# A nanobody against the strand and helix surface of RelE

The nanobody covers a patch of the addiction module toxin RelE where an N-terminal β-strand lies near the C-terminal helix. Aromatic and leucine side chains form a hydrophobic centre, with charged residues around it. All the structures and binding effects described here are computed, and none has been measured.

Target sequence: MDFFRTKSYEKGLKRLAKLGASQADLDAIEPMIAANPETGDLIKGSGGLRKMRFAYGAAGKSGGGRTIYYVLIGEDQAYLLTAYPKVDKDDLSADELKMFKALIKELLK

Starting nanobody: EVQLVESGGGVVQPGGSLRLSCAASGFPVNSRNTYWYRQAAGIERELIASINVLELIKYVDSVKGRFTISRDNSENTMYLQMNSLRAEDTGLYYCAATKKPTRRPLAPPGYWGQGTLVTVSS

Predicted complex (target, then binder):
């Protein structure tokens, strides 16, 4: 599976590392999606965006991090849109959702 | 005339850092998919990082977490920030770009720079 990242995702990894995520915690995100592309919950009204919970440091999955991603199964591709600690937010804002939906729409044109 | 010119290569100790630049002329750097390739002696040129027109980024596993690709549209330049350099990072580093705009990542490049040498030695 090929993984593509946004700038928001890369900033998110840096934020998670600052809060105690190890490189091993961050490196586990892509294999988890590759093993099961549908592991994250579908975000209602998003056109196929998924939210996956993951643990880092001492935090459990419910108190850990989130990855927002989109899978193009027929192409064996995943688009890592953002990652963040739950302490910063649990769900995407309306503006973020709109931005990522627009990105995926441009990608699929 | 389209041109890609790399700079910033040099000799560095293991664990060191270098920043490569790829100055583009003849097209806006953000209007193309742009790539960094490297070529070690006796090995085929390999893609190591890419950024497309939608700013989607891909790295190969061997550089993830250590290298960062970016672009500065005001300078019409692409960069590769290389941290935690290792001996196996030694090689010629090329920038490349697609000949035409495309939204799909990893389209084949049609323009190439001449390369800049990076040597990581103890």
């Amino acid at each position: 599976m090929d993984f593509f990242r946004t700038k928001s995702y890369e900033k998110g990894l840096k934020r998670l590392a600052k809060l105690g995520a190890s490189q091993a915690d961050l490196d586990a995100i892509e294999p988890m999606i590759a093993a099961n592309p549908e592991t994250g919950d579908l975000i209602k009204g998003s056109g196929g965006l998924r939210k996956m919970r993951f643990a880092y440091g001492a935090a459990g999955k419910s108190g850990g991090g989130r990855t927002i991603y989109y899978v193009l199964i027929g192409e064996d591709q995943a688009y890592l849109l953002t990652a963040y600690p739950k302490v910063d937010k649990d769900d995407l804002s309306a503006d973020e959702l709109k931005m990522f939906k627009a990105l995926i729409k441009e990608l699929l044109k | 005339e389209v041109q890609l010119v790399e700079s910033g290569g040099g000799v560095v100790q293991p664990g060191g850092s270098l920043r490569l630049s790829c100055a583009a002329s003849g097209f806006p750097v953000n209007s193309r998919n742009t790539y960094w390739y490297r070529q070690a002696a006796g090995i085929e040129r390999e893609l190591i990082a890419s950024i497309n027109v939608l700013e989607l980024i891909k790295y190969v596993d061997s550089v993830k977490g250590r290298f960062t690709i970016s672009r500065d549209n005001s300078e019409n330049t692409m960069y590769l920030q290389m941290n935690s350099l290792r001996a196996e990072d030694t090689g010629l580093y090329y920038c490349a770009a697609t000949k035409k705009p495309t939204r799909r990542p990893l389209a084949p490049p049609g323009y190439w720079g001449q390369g800049t040498l990076v040597t990581v030695s103890s």

Numbering runs sequentially along each chain and follows no antibody scheme.

In the starting model, the binder's CDR2 lies against the strand, where its I57 hydrogen-bonds backbone to backbone with target R5. Binder L54 rests on the helix, and binder L56 on target Y79. From CDR3, P105 and L106 cover target F4, while R103 pairs with target E106.

## CDR2 between strand and helix

Round 1 changes L to V at position 56, in CDR2, and the variant scores far below the starting design. The leucine lay against target Y79, whereas the valine variant cannot be placed reliably. Valine is shorter and branches closer to the backbone, which may unsettle the packing in this particular sequence, but there are no new contacts to test that against.

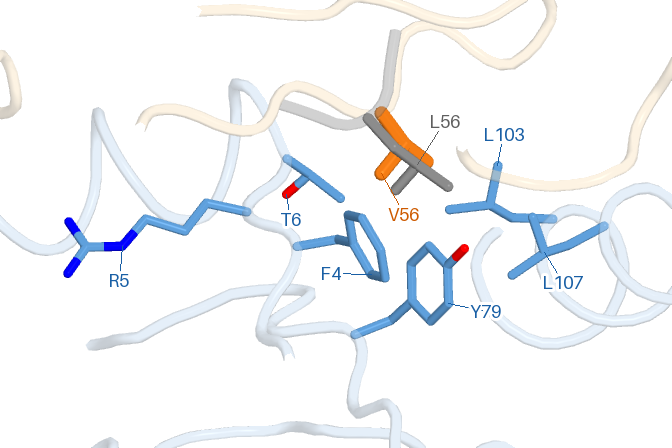
L to V at binder position 56, with the old side chain gray, the new one orange, and target residues including F4, T6, Y79 and L107 blue. Here and below, any dashes link polar atoms that lie close in one sampled model; the text goes by what most predictions agree on, which may be fewer bonds.

Round 2 combines L to D at position 54, E to P at position 55 and L to G at position 106, and comes out far behind in the prediction. Binder L54 touched target L103, E106 and L107, binder E55 formed a salt bridge with target K7, and binder L106 covered target F4. No dependable binding mode emerges. Removing both leucines and a complementary charge is plausibly costly, though the effects cannot be separated.

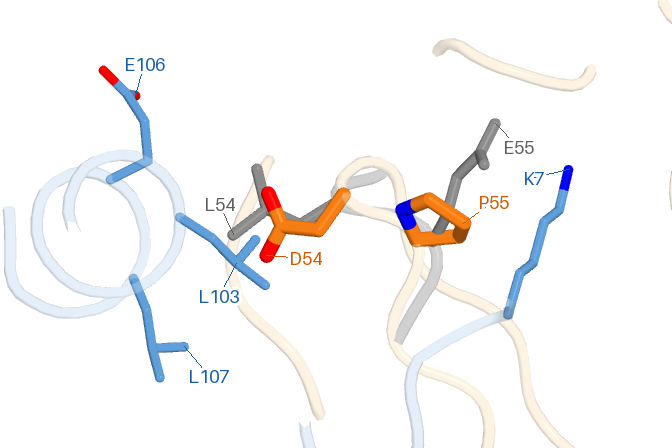
L to D at position 54 and E to P at position 55, laid onto the earlier design's pose beside target K7, L103, E106 and L107.

Round 3 makes I to V at position 57, K to Y at position 58 and K to G at position 99, and the result is predicted to bind more tightly. Valine keeps the backbone hydrogen bond to target R5 and also packs against that residue. Tyrosine gives up lysine's salt bridge to target D2 and lies across both D2 and F4, where a flat ring may fit better than a flexible chain. Position 99, in CDR3, has no lasting target contact before or after. No single edit can take the credit, and all three carry forward in the best design so far.

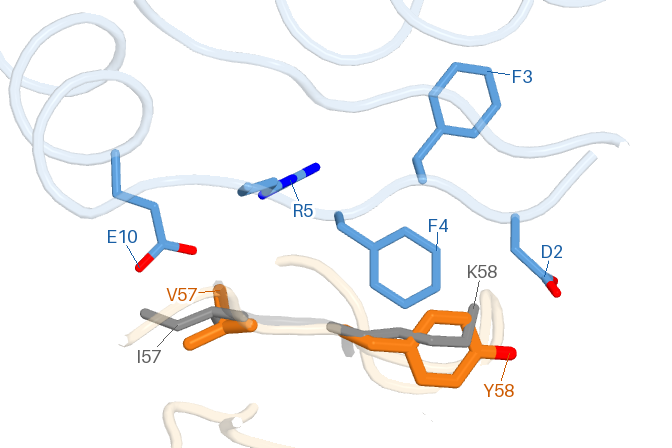
I to V at position 57 and K to Y at position 58, with target D2, F3, F4, R5 and E10.

Round 4 pairs L to V at position 56 with K to E at position 100, and scores above the best design so far. Binder L56 by now touches target T6, Y79 and L107, and valine exchanges Y79 for F4. Position 100 stays out of steady contact, but new hydrogen bonds join binder Y58 to target D2 and binder R104 to the backbone of target L108.

Both edits are kept. The same valine fared badly in round 1, so its effect appears to depend on context, whether the altered neighbours in CDR2 or the changes in CDR3.

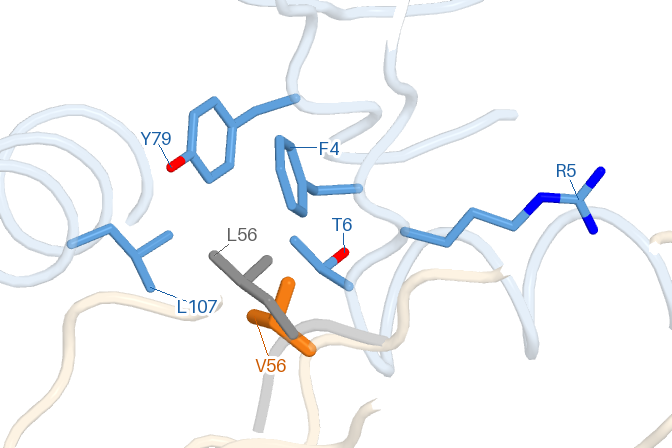
L to V at position 56, among target F4, R5, T6, Y79 and L107.

## Around the target's F4 and L107

Round 5 changes N to S at position 52, in CDR2, and is predicted to bind more weakly. Asparagine only grazes target L107, and serine makes no lasting contact. Elsewhere, both hydrogen bonds gained in round 4 disappear, binder V56 shifts from target T6 to Y79, and binder L54 picks up target E106. This suggests that the asparagine helps position the loop.

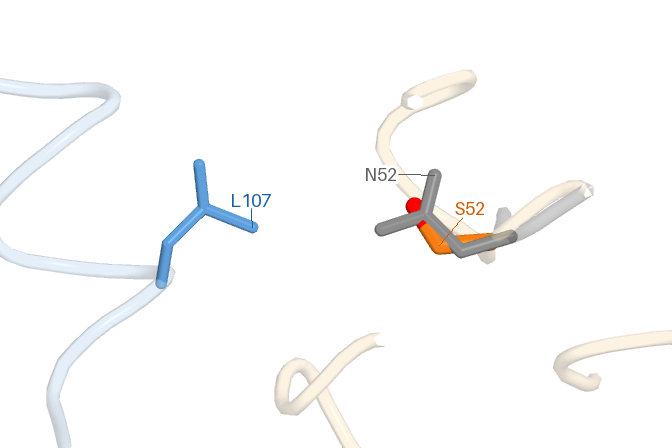
N to S at position 52, near target L107.

With P to M at position 105, in CDR3, round 6 comes out about level. Proline touches target F4 and Y79, while methionine keeps only F4 and binder V56 takes up Y79. Binder R104 loses its hydrogen bond to the target backbone as binder R103 gains one at target E106. These exchanges may roughly cancel, and the proline stays.

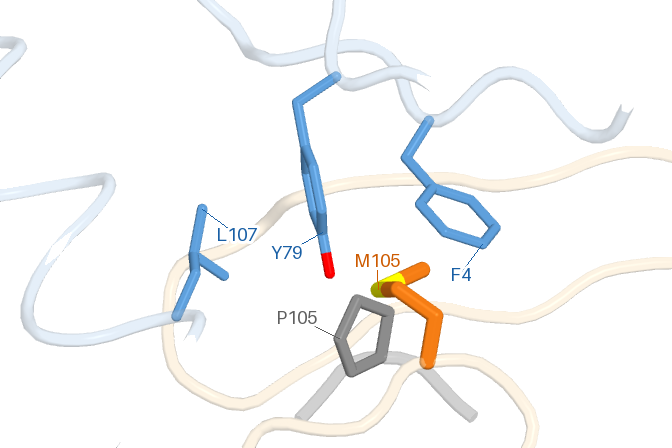
P to M at position 105, with target F4, Y79 and L107.

Round 7 brings V to I at position 57, Y to A at position 58 and L to H at position 106, and scores far below the best design so far. Binder V57 was bonded to the target strand, and binder Y58 and L106 both covered target F4. The variant has no trustworthy placement. Alanine cannot replace the ring or its hydrogen bond to target D2, and histidine is more polar than leucine, so poorer burial of F4 is a reasonable guess.

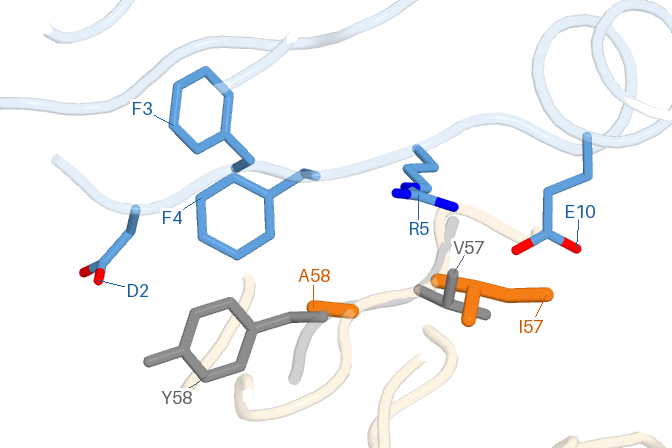
V to I at position 57 and Y to A at position 58, beside target D2, F3, F4, R5 and E10.

In round 8, L to V at position 54, V to I at position 56 and Y to I at position 58 leave the design far behind in the prediction. The original side chains together covered target D2, F4, T6 and L107, and the new set yields no convincing complex. All the replacements are hydrophobic, which suggests that shape, or the tyrosine's hydrogen bond, matters as well.

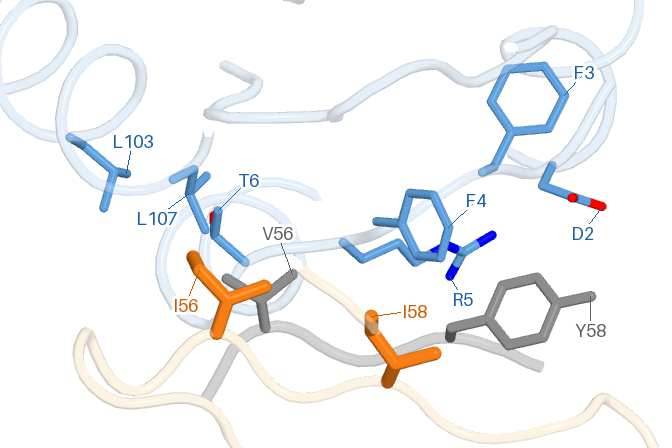
V to I at position 56 and Y to I at position 58, with target residues including D2, F4, T6 and L107.

## The strand edge at the target's R5

Round 9 makes V to Y at position 57 and L to Y at position 106, and is predicted to bind far more weakly. The backbone bond to target R5 survives, but tyrosine 106 loses the leucine's hold on target F4. In CDR2, E55 no longer packs against target K7, V56 leaves target T6, and Y58 loses its hydrogen bond to target D2. Either bulky ring could be disturbing the fit.

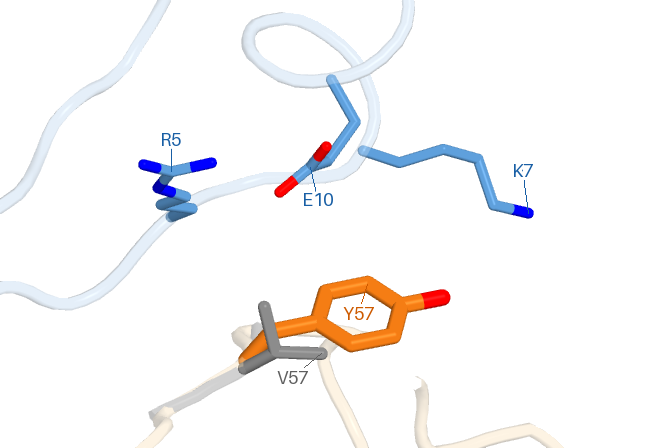
V to Y at position 57, with target R5, K7 and E10.

Round 10 joins N to D at position 52 with V to I at position 57, and comes out far behind in the prediction. The old residues brushed target L107 and bonded to target R5, respectively, and the variant's position is too uncertain to read contacts from. Isoleucine made that backbone bond in the starting design, so the new charge at 52 is a suspect, although this round does not isolate it.

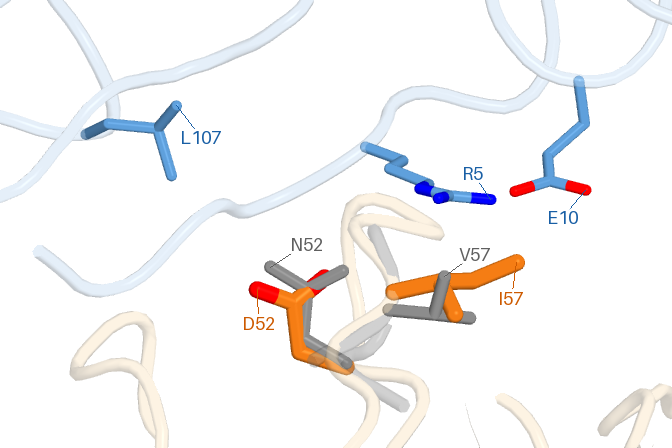
V to I at position 57 and N to D at position 52, with target R5, E10 and L107.

Round 11 introduces V to W at position 57, R to Q at position 104 and P to L at position 105, and scores below the best design so far. Tryptophan keeps the backbone bond and spreads over target T6, K7 and E10. Glutamine, however, loses the hydrogen bond to target L108, and leucine holds target F4 but not Y79. Packing also shifts at binder E55, V56 and R103. The added tryptophan surface apparently does not make up for the other changes.

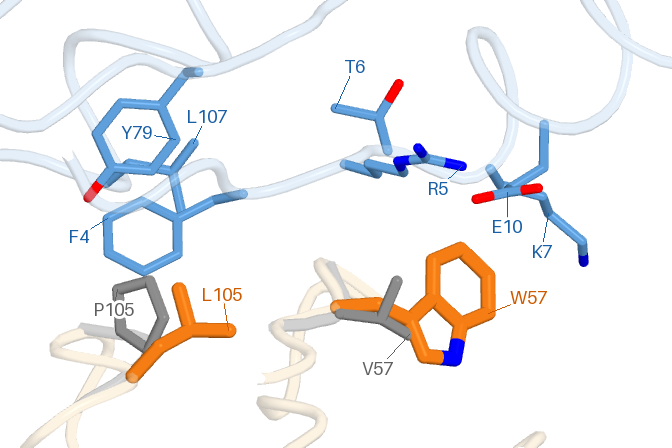
V to W at position 57 and P to L at position 105, with target residues including F4, T6, K7, E10 and Y79.

## The acidic rim at the target's E106 and D2

Round 12 changes R to H at position 103, in CDR3, and comes out ahead in the prediction. Arginine formed a salt bridge with target E106, whereas histidine hydrogen-bonds to it and still packs against it. Binder R104 loses its bond to target L108, so that bond seems dispensable. An exposed salt bridge often contributes little, and a compact ring may cost less to hold in place than a long arginine. The histidine carries forward.

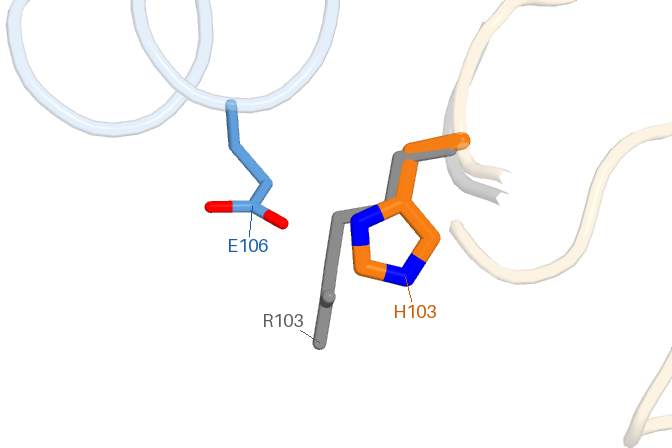
R to H at position 103, beside target E106.

Round 13, Y to R at position 58, scores far below the best design so far. Arginine forms a salt bridge with target D2 and still touches target F4, but the tyrosine's packing against D2 is gone. As the lysine replacement in round 3 also hinted, this site seems to prefer a hydrogen-bonding aromatic ring to a complementary charge.

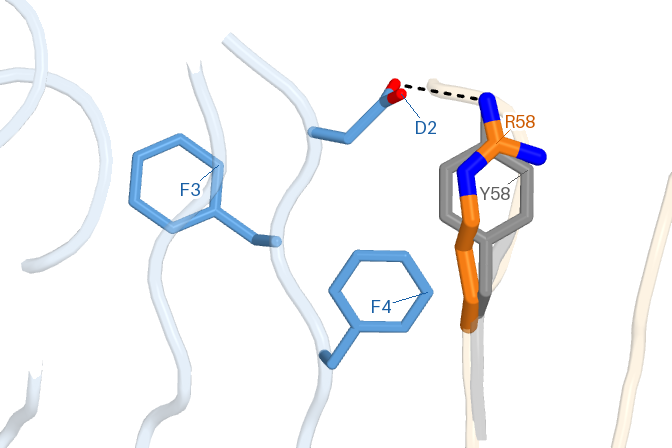
Y to R at position 58, with target D2, F3 and F4.

## The middle of CDR2

Round 14 combines L to A at position 54, V to A at position 57 and H to Q at position 103, and predicted binding is far weaker. These binder residues lay against target L107, R5 and E106, respectively, and the variant finds no reliable seat. The alanines probably leave too little side chain for packing, though the glutamine may contribute too.

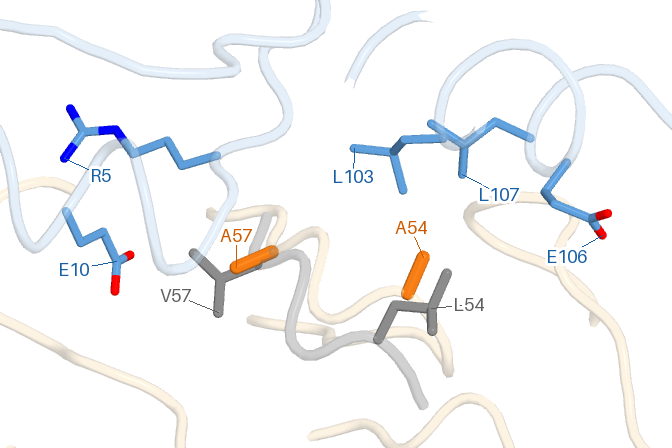
V to A at position 57 and L to A at position 54, with target R5, E10, L103, E106 and L107.

In round 15, V to D at position 57 comes out behind in the prediction. Aspartate preserves the backbone bond to target R5 but loses valine's packing there, and it forms no salt bridge with that arginine. Its carboxylate instead sits close to target E10, so repulsion is a likely part of the cost.

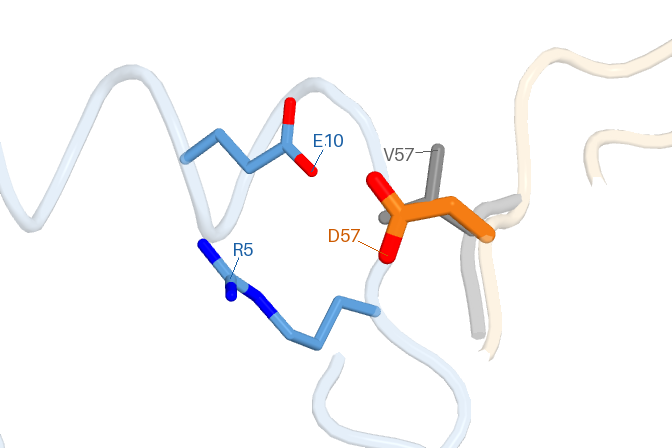
V to D at position 57, with target R5 and E10.

Round 16 makes V to Q at position 56 and V to W at position 57, and scores far below the best design so far. Binder V56 nestled among target F4, T6 and L107, and binder V57 lay along target R5. No clear arrangement replaces them. Tryptophan was compatible with the backbone bond in round 11, so a polar glutamine in the hydrophobic centre may be the greater problem, but neither edit is tested alone.

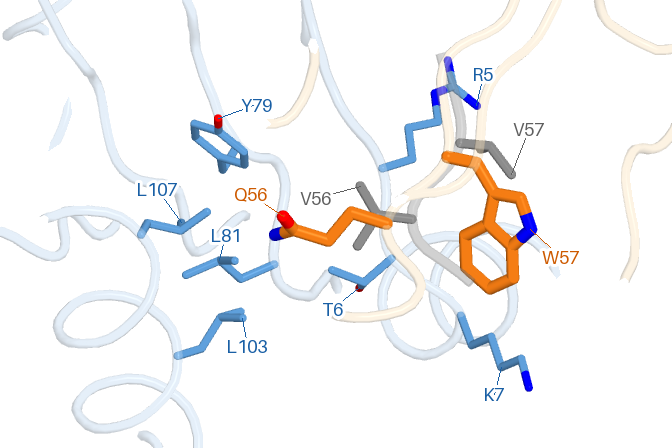
V to W at position 57 and V to Q at position 56, with target residues including R5, T6, Y79 and L107.

## What this surface wants from a binder

The best design overall comes from round 12 and is predicted to bind far more tightly than the start, with a confidently modelled interface. Its new residues are V56, V57, Y58, G99, E100 and H103.

Final nanobody: EVQLVESGGGVVQPGGSLRLSCAASGFPVNSRNTYWYRQAAGIERELIASINVLEVVYYVDSVKGRFTISRDNSENTMYLQMNSLRAEDTGLYYCAATGEPTHRPLAPPGYWGQGTLVTVSS

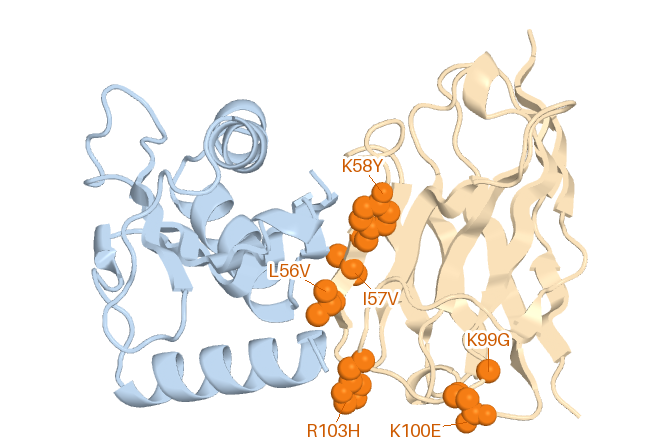
The whole final complex, with the target pale blue, the binder pale orange, and side chains that differ from the start as orange spheres.

The predictions favor a CDR2 that bonds to the target's backbone at R5 and presents compact hydrophobic side chains. Binder V57 lies along R5, binder V56 fits among target F4, T6 and L107, and binder L54 also rests on L107. The valine at 56 is favored only in the company of other edits. Position 58 does best with tyrosine, which covers target F4 and hydrogen-bonds to target D2, and asparagine is preferred at 52 despite its scant contact.

In CDR3, the models favor nonpolar cover for target F4, with leucine at 106 and either proline or methionine at 105. Histidine at 103 is preferred to arginine opposite target E106. Salt bridges from binder E55 to target K7 and from framework K64 to target E30 complete the rim, though neither is tested alone. Binder G99 and E100 have no demonstrated interface role.

The predictions argue against arginine at 58, an acid at 57 and serine at 52. Less directly, because the edits came in groups, they also argue against large aromatics at 57, a polar side chain at 56, and giving up the leucines at 54 and 106.